Shaping a minibinder for a Chloroflexota dinucleotide-binding enzyme

How does a small protein grip a surface that mixes oily side chains, charged groups and exposed backbone? Covering hydrophobic surface is generally favorable, but a polar group buried along the way loses its water and needs a new partner. That is the problem posed by this site on a dinucleotide-binding enzyme from Chloroflexota.

The target sequence is: MRIAILGSGSVGSGLARGWSRLGHSVVIGSRAPESERLGDLVAEIGNGVQVTSLTESVVRADVVVLAVPWQAAEESVMVLGDLSGYTLIDATNPFVKGLNIGVNQDESGGELVAEWATGANVVKALNIVDARLLDGRKLDSRQISIPICGDDEDSKQIVIRLTAELGFDTVDAGSLSNSILLENLALLMIRLSMKKNLDNEIGFRVLRD

The starting minibinder, 76 residues long, is: MLTEEQLEFAREAGRKFAENPEKFSSFVDALDENGIEYEDLMDQIKEDIKKKDEEKGLPMPGFNVEDVALVLFLED

The predicted pose of the binder on its target:
Amino acid sequence: MRIAILGSGSVGSGLARGWSRLGHSVVIGSRAPESERLGDLVAEIGNGVQVTSLTESVVRADVVVLAVPWQAAEESVMVLGDLSGYTLIDATNPFVKGLNIGVNQDESGGELVAEWATGANVVKALNIVDARLLDGRKLDSRQISIPICGDDEDSKQIVIRLTAELGFDTVDAGSLSNSILLENLALLMIRLSMKKNLDNEIGFRVLRD
Amino acid sequence: MLTEEQLEFAREAGRKFAENPEKFSSFVDALDENGIEYEDLMDQIKEDIKKKDEEKGLPMPGFNVEDVALVLFLED
């Protein structure tokens, strides 16, 4: 598939490494695509990964991934214009001051992204994973489960396939309205990782008999 | 990494953004106009947090590292 990843931080670069290794065509979208840092990153990843502007990155993309800081999420999405027909993976968490969820109880980051991303099929996914695990190289023995949610079944099936290829046990957690649950799970994961130990590559696993 | 003067400018720009929110691009543009790349600032913030965590024996979270770092920076 042709995958546009908005953001070049630990999440975006991890996914770029993982999916490009698996043979997907990956483009990283950035507001500063010509920076020396991004040139070095792309050279390190290899596998034909490209860097472009945000708007160029989504041209002819099959899937778009939102992996910018939450503070940049609205602007990054809205600059893209009409996203009708796109599958949009929302990997963000709406964290604000004090590392708290910064949306009202009856809202979510995923639902806000759906409001900004006009016409897109938004799937909340990959927001609960340590970025060091996102390239999939460490998942063989761990079998980490990730919940996803969204309102478009075809888009959720695309996301299930893409995440399963990385090595995740992907669980359909229902409609996009469940995004707040996934975002609170991410907050719990951060707090656990800060309190437990120095080697904090943790994850959840759905046990099935 | 960034000079002391660049860090001082970046903190003032961050305070302005946090107190009177505008588009995030306006914050990044202010950094660029002063010779500061946002990604270089982020690397500096992560390194500074990592040093403080080692002194206190608390690990830098591996999860959402840039989001955590940015939130902590804007609180300052």

All structures and binding effects here are computed, and only experiments could confirm them. Each mutant is compared with the parent sequence, meaning the best design up to that point.

Does P59S weaken binding? No, predicted binding looks unaffected. The binder's P59 lies in a loop and only grazes the target around S193, L198 and N200, and serine does much the same. With so little contact, proline's rigid ring seems to matter little here. The parent sequence keeps P59.

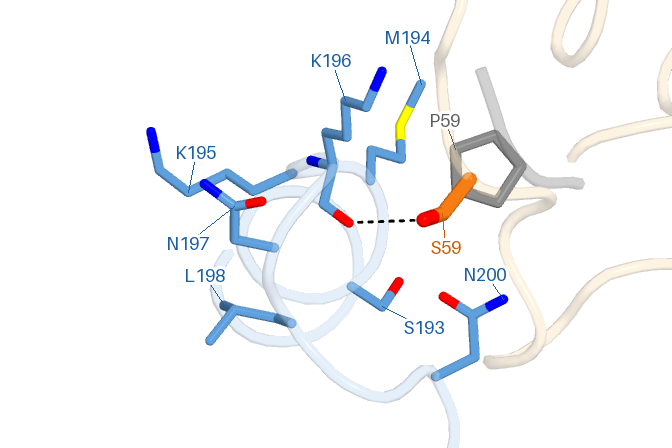
P59S near target S193, L198 and N200, with the old side chain in gray, the new one in orange and target residues in blue. Each close-up shows one of several predicted models, with close polar atoms joined by dashes; the description keeps to bonds found in a majority of the models.

Where does F24I belong: stronger binder, weaker binder or no change? Weaker binder, by prediction. F24, in the binder's second helix, rests against target Q71 and A72 and makes a backbone hydrogen bond to target E75. Isoleucine cannot be placed reliably, so its contacts are unknown. A branched side chain may be a poor substitute for the flat ring, and F24 stays.

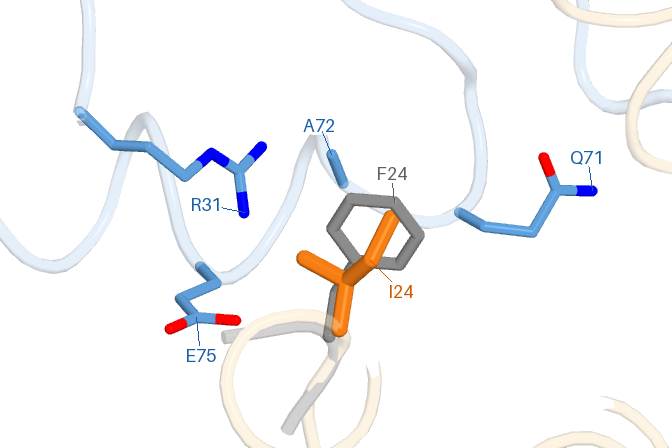
F24I with target R31, Q71, A72 and E75.

Is D67N affinity-enhancing, affinity-reducing or affinity-neutral? It is predicted to be affinity-enhancing. The aspartate, in the binder's fourth helix, only skims the target, whereas asparagine sits against target P69 and hydrogen-bonds to Q71 and the backbone of N93. Nearby, binder G62 gains a backbone-to-backbone hydrogen bond with target A131, and binder V65 meets target S10.

The likely reason is that asparagine, at almost the same size, sheds the charge and can donate hydrogen bonds, which a carboxylate cannot. D67N enters the parent sequence.

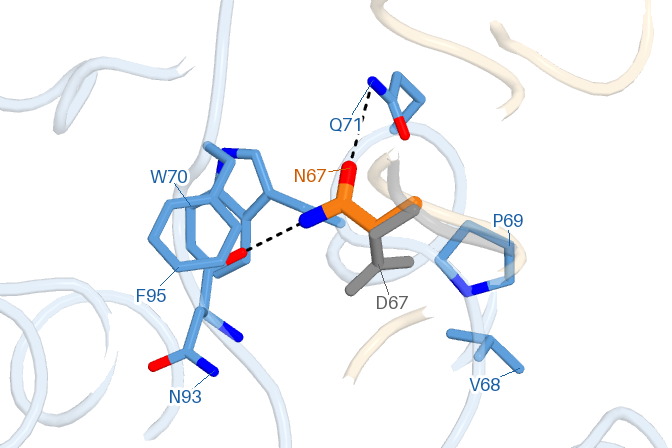
D67N among target P69, W70, Q71, N93 and F95.

Is it true that E39W would impair recognition of the target? Not true; modelled recognition improves. E39, in the binder's third helix, forms a salt bridge with target R37. Tryptophan keeps contact with R37 and also reaches target G9. Binder D43 loses its own salt bridge to R37, while binder L58 and F63 gain contacts with target K196 and S193, respectively.

A broad ring lying against arginine and glycine may be worth more than salt bridges that compete with water. E39W is carried forward.

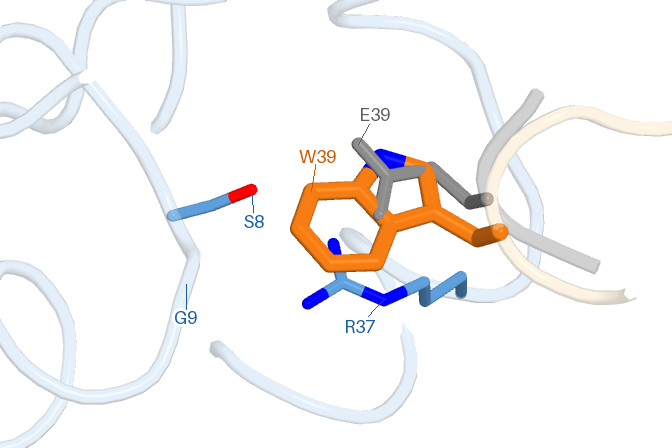
E39W beside target S8, G9 and R37.

Would the N67F mutant be a stronger or a weaker candidate for binding? Far weaker, the prediction suggests. Phenylalanine touches target Q71, F95, V96 and L99, but gives up asparagine's contact with P69 and its hydrogen bonds to Q71 and the N93 backbone. Binder V68 also loses target L99. New hydrophobic contact apparently cannot repay the lost polar bonds and the disturbed neighbors, so N67 remains.

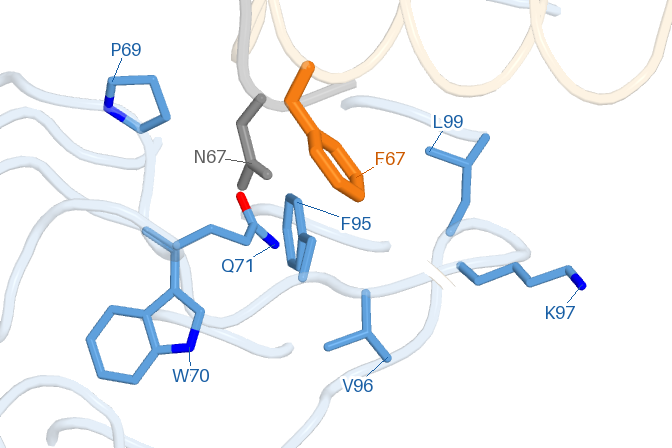
N67F with target P69, Q71, F95, V96 and L99.

Does L58V weaken binding? No, computed binding is about the same. In this binder loop, leucine leans on target K196, while valine meets M194 instead. One contact seems to stand in for the other, and the parent sequence retains leucine.

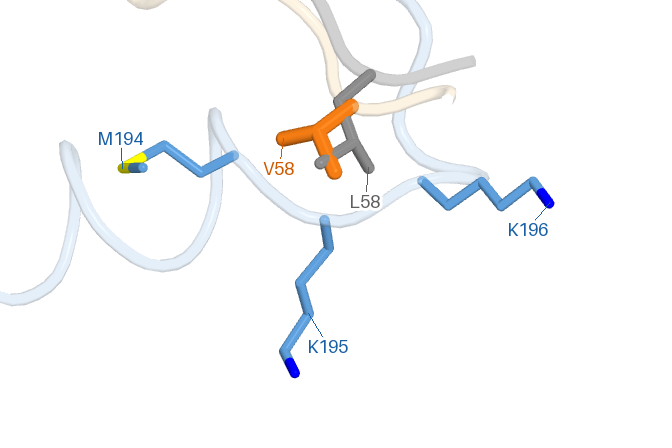
L58V near target M194, K195 and K196.

Which bin fits W39Y: stronger binder, weaker binder or no change? Weaker binder, as modelled. Tyrosine touches target G9 and R37 just as tryptophan does, but its smaller ring probably covers them less fully. Farther away, binder P59 gains target M194, but binder N67 loses its hydrogen bond to the target's N93 backbone and binder L70 leaves target P69. The cost may therefore be spread across the interface. W39 is kept.

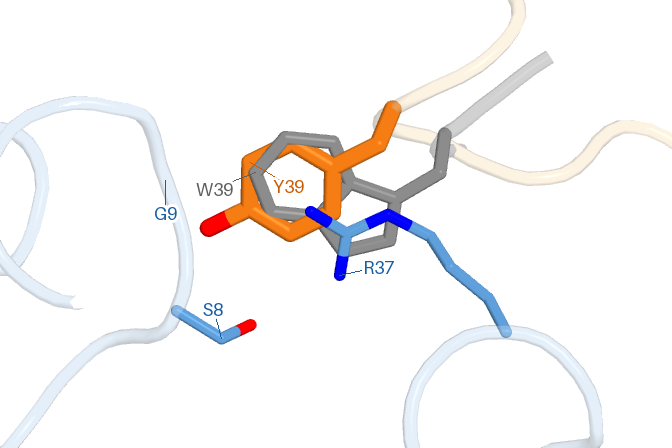
W39Y beside target S8, G9 and R37.

Does F24H enhance affinity, reduce it or leave it alone? It sharply reduces predicted affinity. Phenylalanine lies against target Q71 and A72, but the placement of histidine is too uncertain for contacts to explain the drop. Since both hydrophobic isoleucine and aromatic but polar histidine fall short, the position plausibly needs a ring that is also nonpolar. F24 stays.

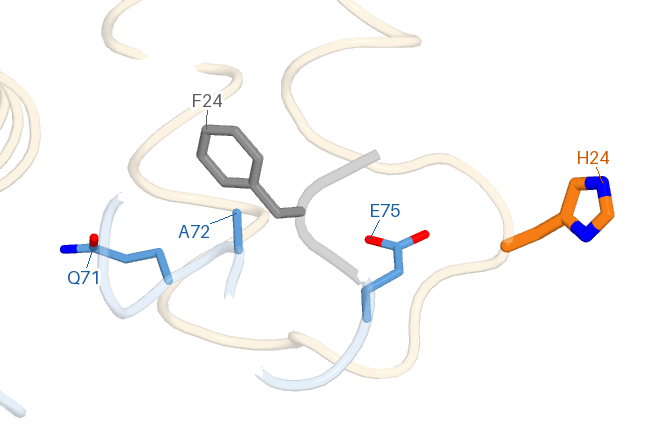
F24H laid onto the earlier design's pose, with target Q71, A72 and E75.

Would it be fair to say that N64D impairs recognition? No, recognition is expected to improve. In the loop leading into the binder's fourth helix, asparagine hydrogen-bonds to target N93 and nestles against N93 and F95. Aspartate keeps only the hydrogen bond. Around it, binder N67 trades its bond to target Q71 for one to the W70 backbone, binder V68 takes over from N67 against target F95, and binder P59 reaches target K195.

The contacts of D64 itself do not explain the gain. The neighbors may settle better, or the negative charge may stabilize the start of the helix, as aspartate often does. N64D joins the parent sequence.

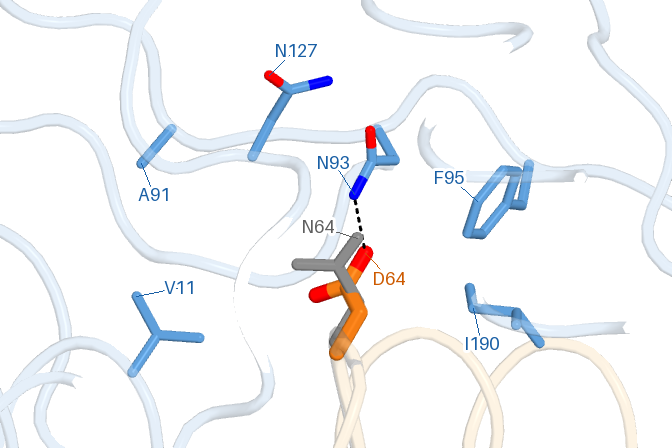
N64D among target V11, N93, F95, N127 and I190.

Is E66M a stronger or a weaker candidate for binding the target? Much weaker, according to the calculation. E66, in the binder's fourth helix, fits against target G9 and S10 and hydrogen-bonds to both the side chain and the backbone of S10. Methionine hardly reaches either residue, and the hydrogen bonds from binder K56 and G62 to target K196 and A131 disappear too. A thioether is a poor hydrogen-bond acceptor, which probably leaves S10 without a suitable partner. E66 is retained.

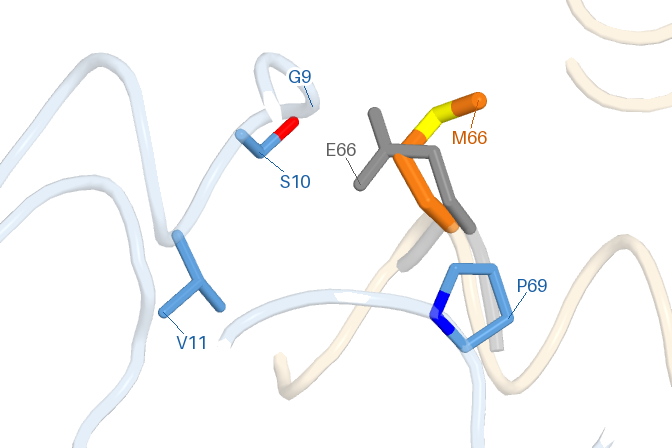
E66M with target G9, S10, V11 and P69.

Does L58V weaken binding now that the parent sequence carries D64? No, it again looks unaffected in the model. This time leucine and valine both contact target K196. Binder P61 gains target M194, while binder K56 loses its bond to K196 and binder P59 parts from target K195. These shifts appear to cancel, and L58 remains.

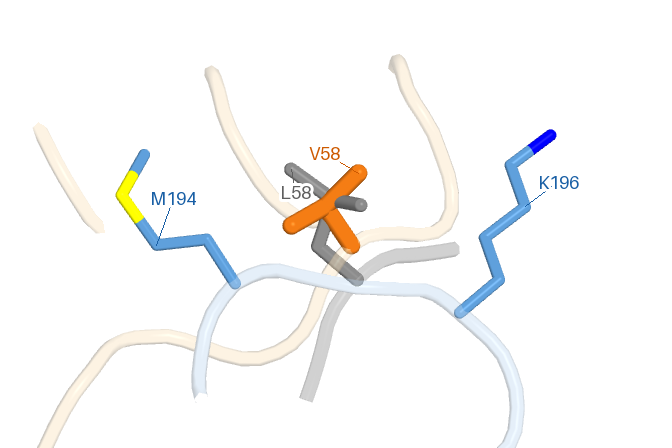
L58V near target M194 and K196.

How would you sort L72V: stronger binder, weaker binder or no change? No change is predicted. L72, in the binder's fourth helix, touches target L99, whereas the shorter valine makes no lasting contact. That touch seems dispensable, perhaps because binder V68 and V71 also cover L99. The edit is not adopted.

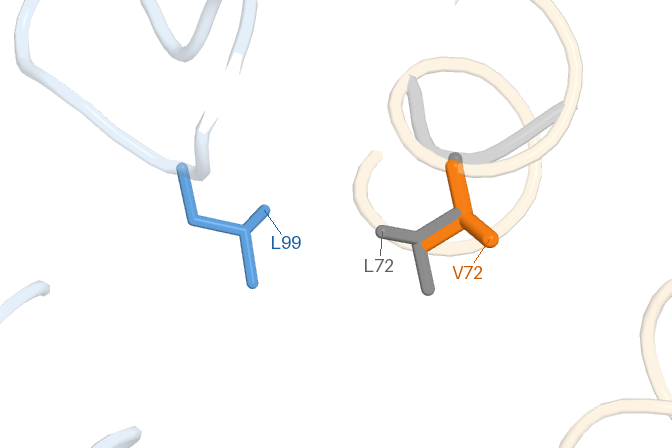
L72V beside target L99.

Should V68N be called affinity-enhancing, affinity-reducing or affinity-neutral? Affinity-reducing, by computation. The binder's V68, on the same helix, sits against target F95 and L99. Asparagine keeps only L99, and binder K56 and P59 lose their links to target K196 and K195. An amide on this oily patch likely gives up water without finding hydrogen bonds in return. Valine stays.

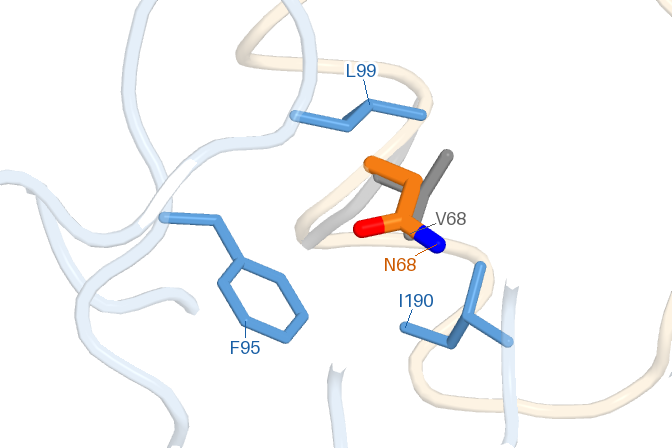
Binder V68N with target F95, L99 and I190.

F17Q would impair recognition of the target: true or not? Not true; predicted recognition holds steady. F17, in the binder's first helix, contacts target Q71, which glutamine only brushes. Binder K23, L70 and L74 also lose contacts, and binder E22 comes up against the like-charged target E74. These changes do not readily explain an even result, though they suggest that this ring contributes little. The parent sequence is unchanged.

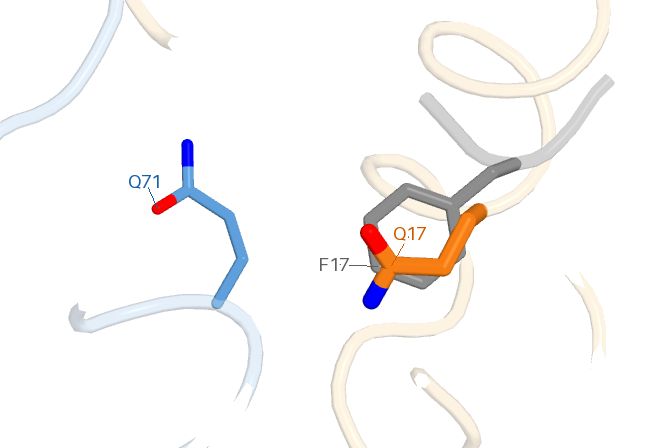
F17Q beside target Q71.

Would D64Y make a stronger or a weaker binding candidate? Weaker, it seems from the model. Tyrosine gives up aspartate's hydrogen bond to target N93 and lies against M194. Binder K46 and N67 gain hydrogen bonds to target S10 and Q71, but binder G62 loses its backbone bond with target A131, and binder F63 exchanges target I128 and M189 for A131. The bulky ring probably unsettles a loop that accommodates the smaller asparagine and aspartate. D64 is kept.

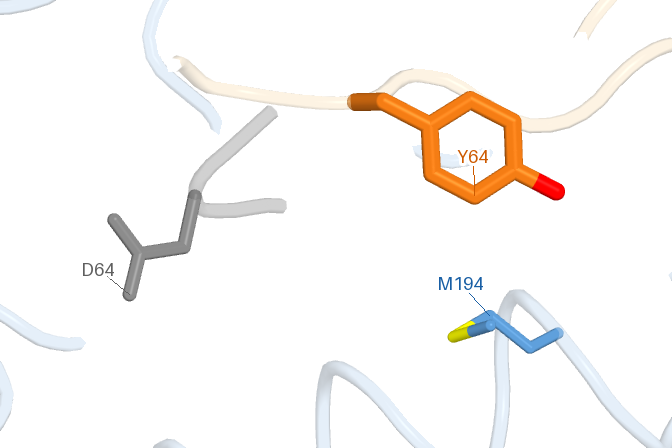
D64Y near target M194, with the old binder laid onto the new pose.

The best design of the series is E39W+N64D+D67N. It is predicted to bind far better than the start, and its interface is modelled with confidence.

Its sequence is: MLTEEQLEFAREAGRKFAENPEKFSSFVDALDENGIEYWDLMDQIKEDIKKKDEEKGLPMPGFDVENVALVLFLED

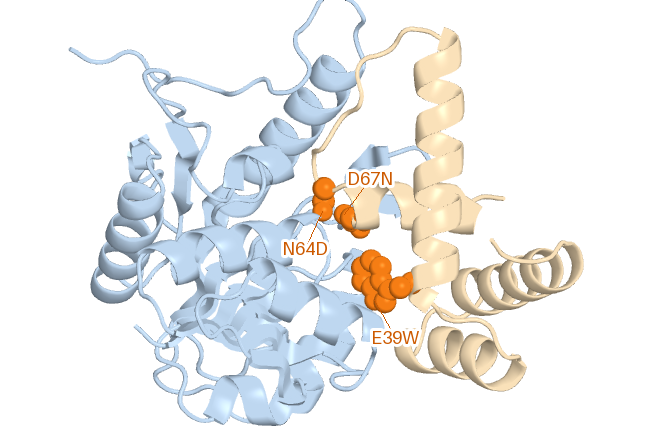
The final complex, with the target in pale blue, the binder in pale orange and the side chains of E39W+N64D+D67N as orange spheres.

What, then, does this target want from a binder? At its polar groups, the predictions favor closely matched hydrogen-bonding partners: glutamate at binder position 66 for target S10, asparagine at 67 for the backbone of target W70 and N93, and aspartate at 64 for target N93. Elsewhere they favor nonpolar surface of a suitable shape: tryptophan at 39 against target G9 and R37, phenylalanine at 24 against target Q71 and A72, and valine at 68 against target F95 and L99. Binder F63 and V71 also cover hydrophobic patches, and binder D29 pairs with target R31, though no mutant tests them.

Binder positions 17, 58, 59 and 72 tolerate the substitutions tried. The predictions argue against bulky rings at 64 or 67, a smaller ring at 39, isoleucine or histidine at 24, an amide at 68, and loss of the carboxylate at 66.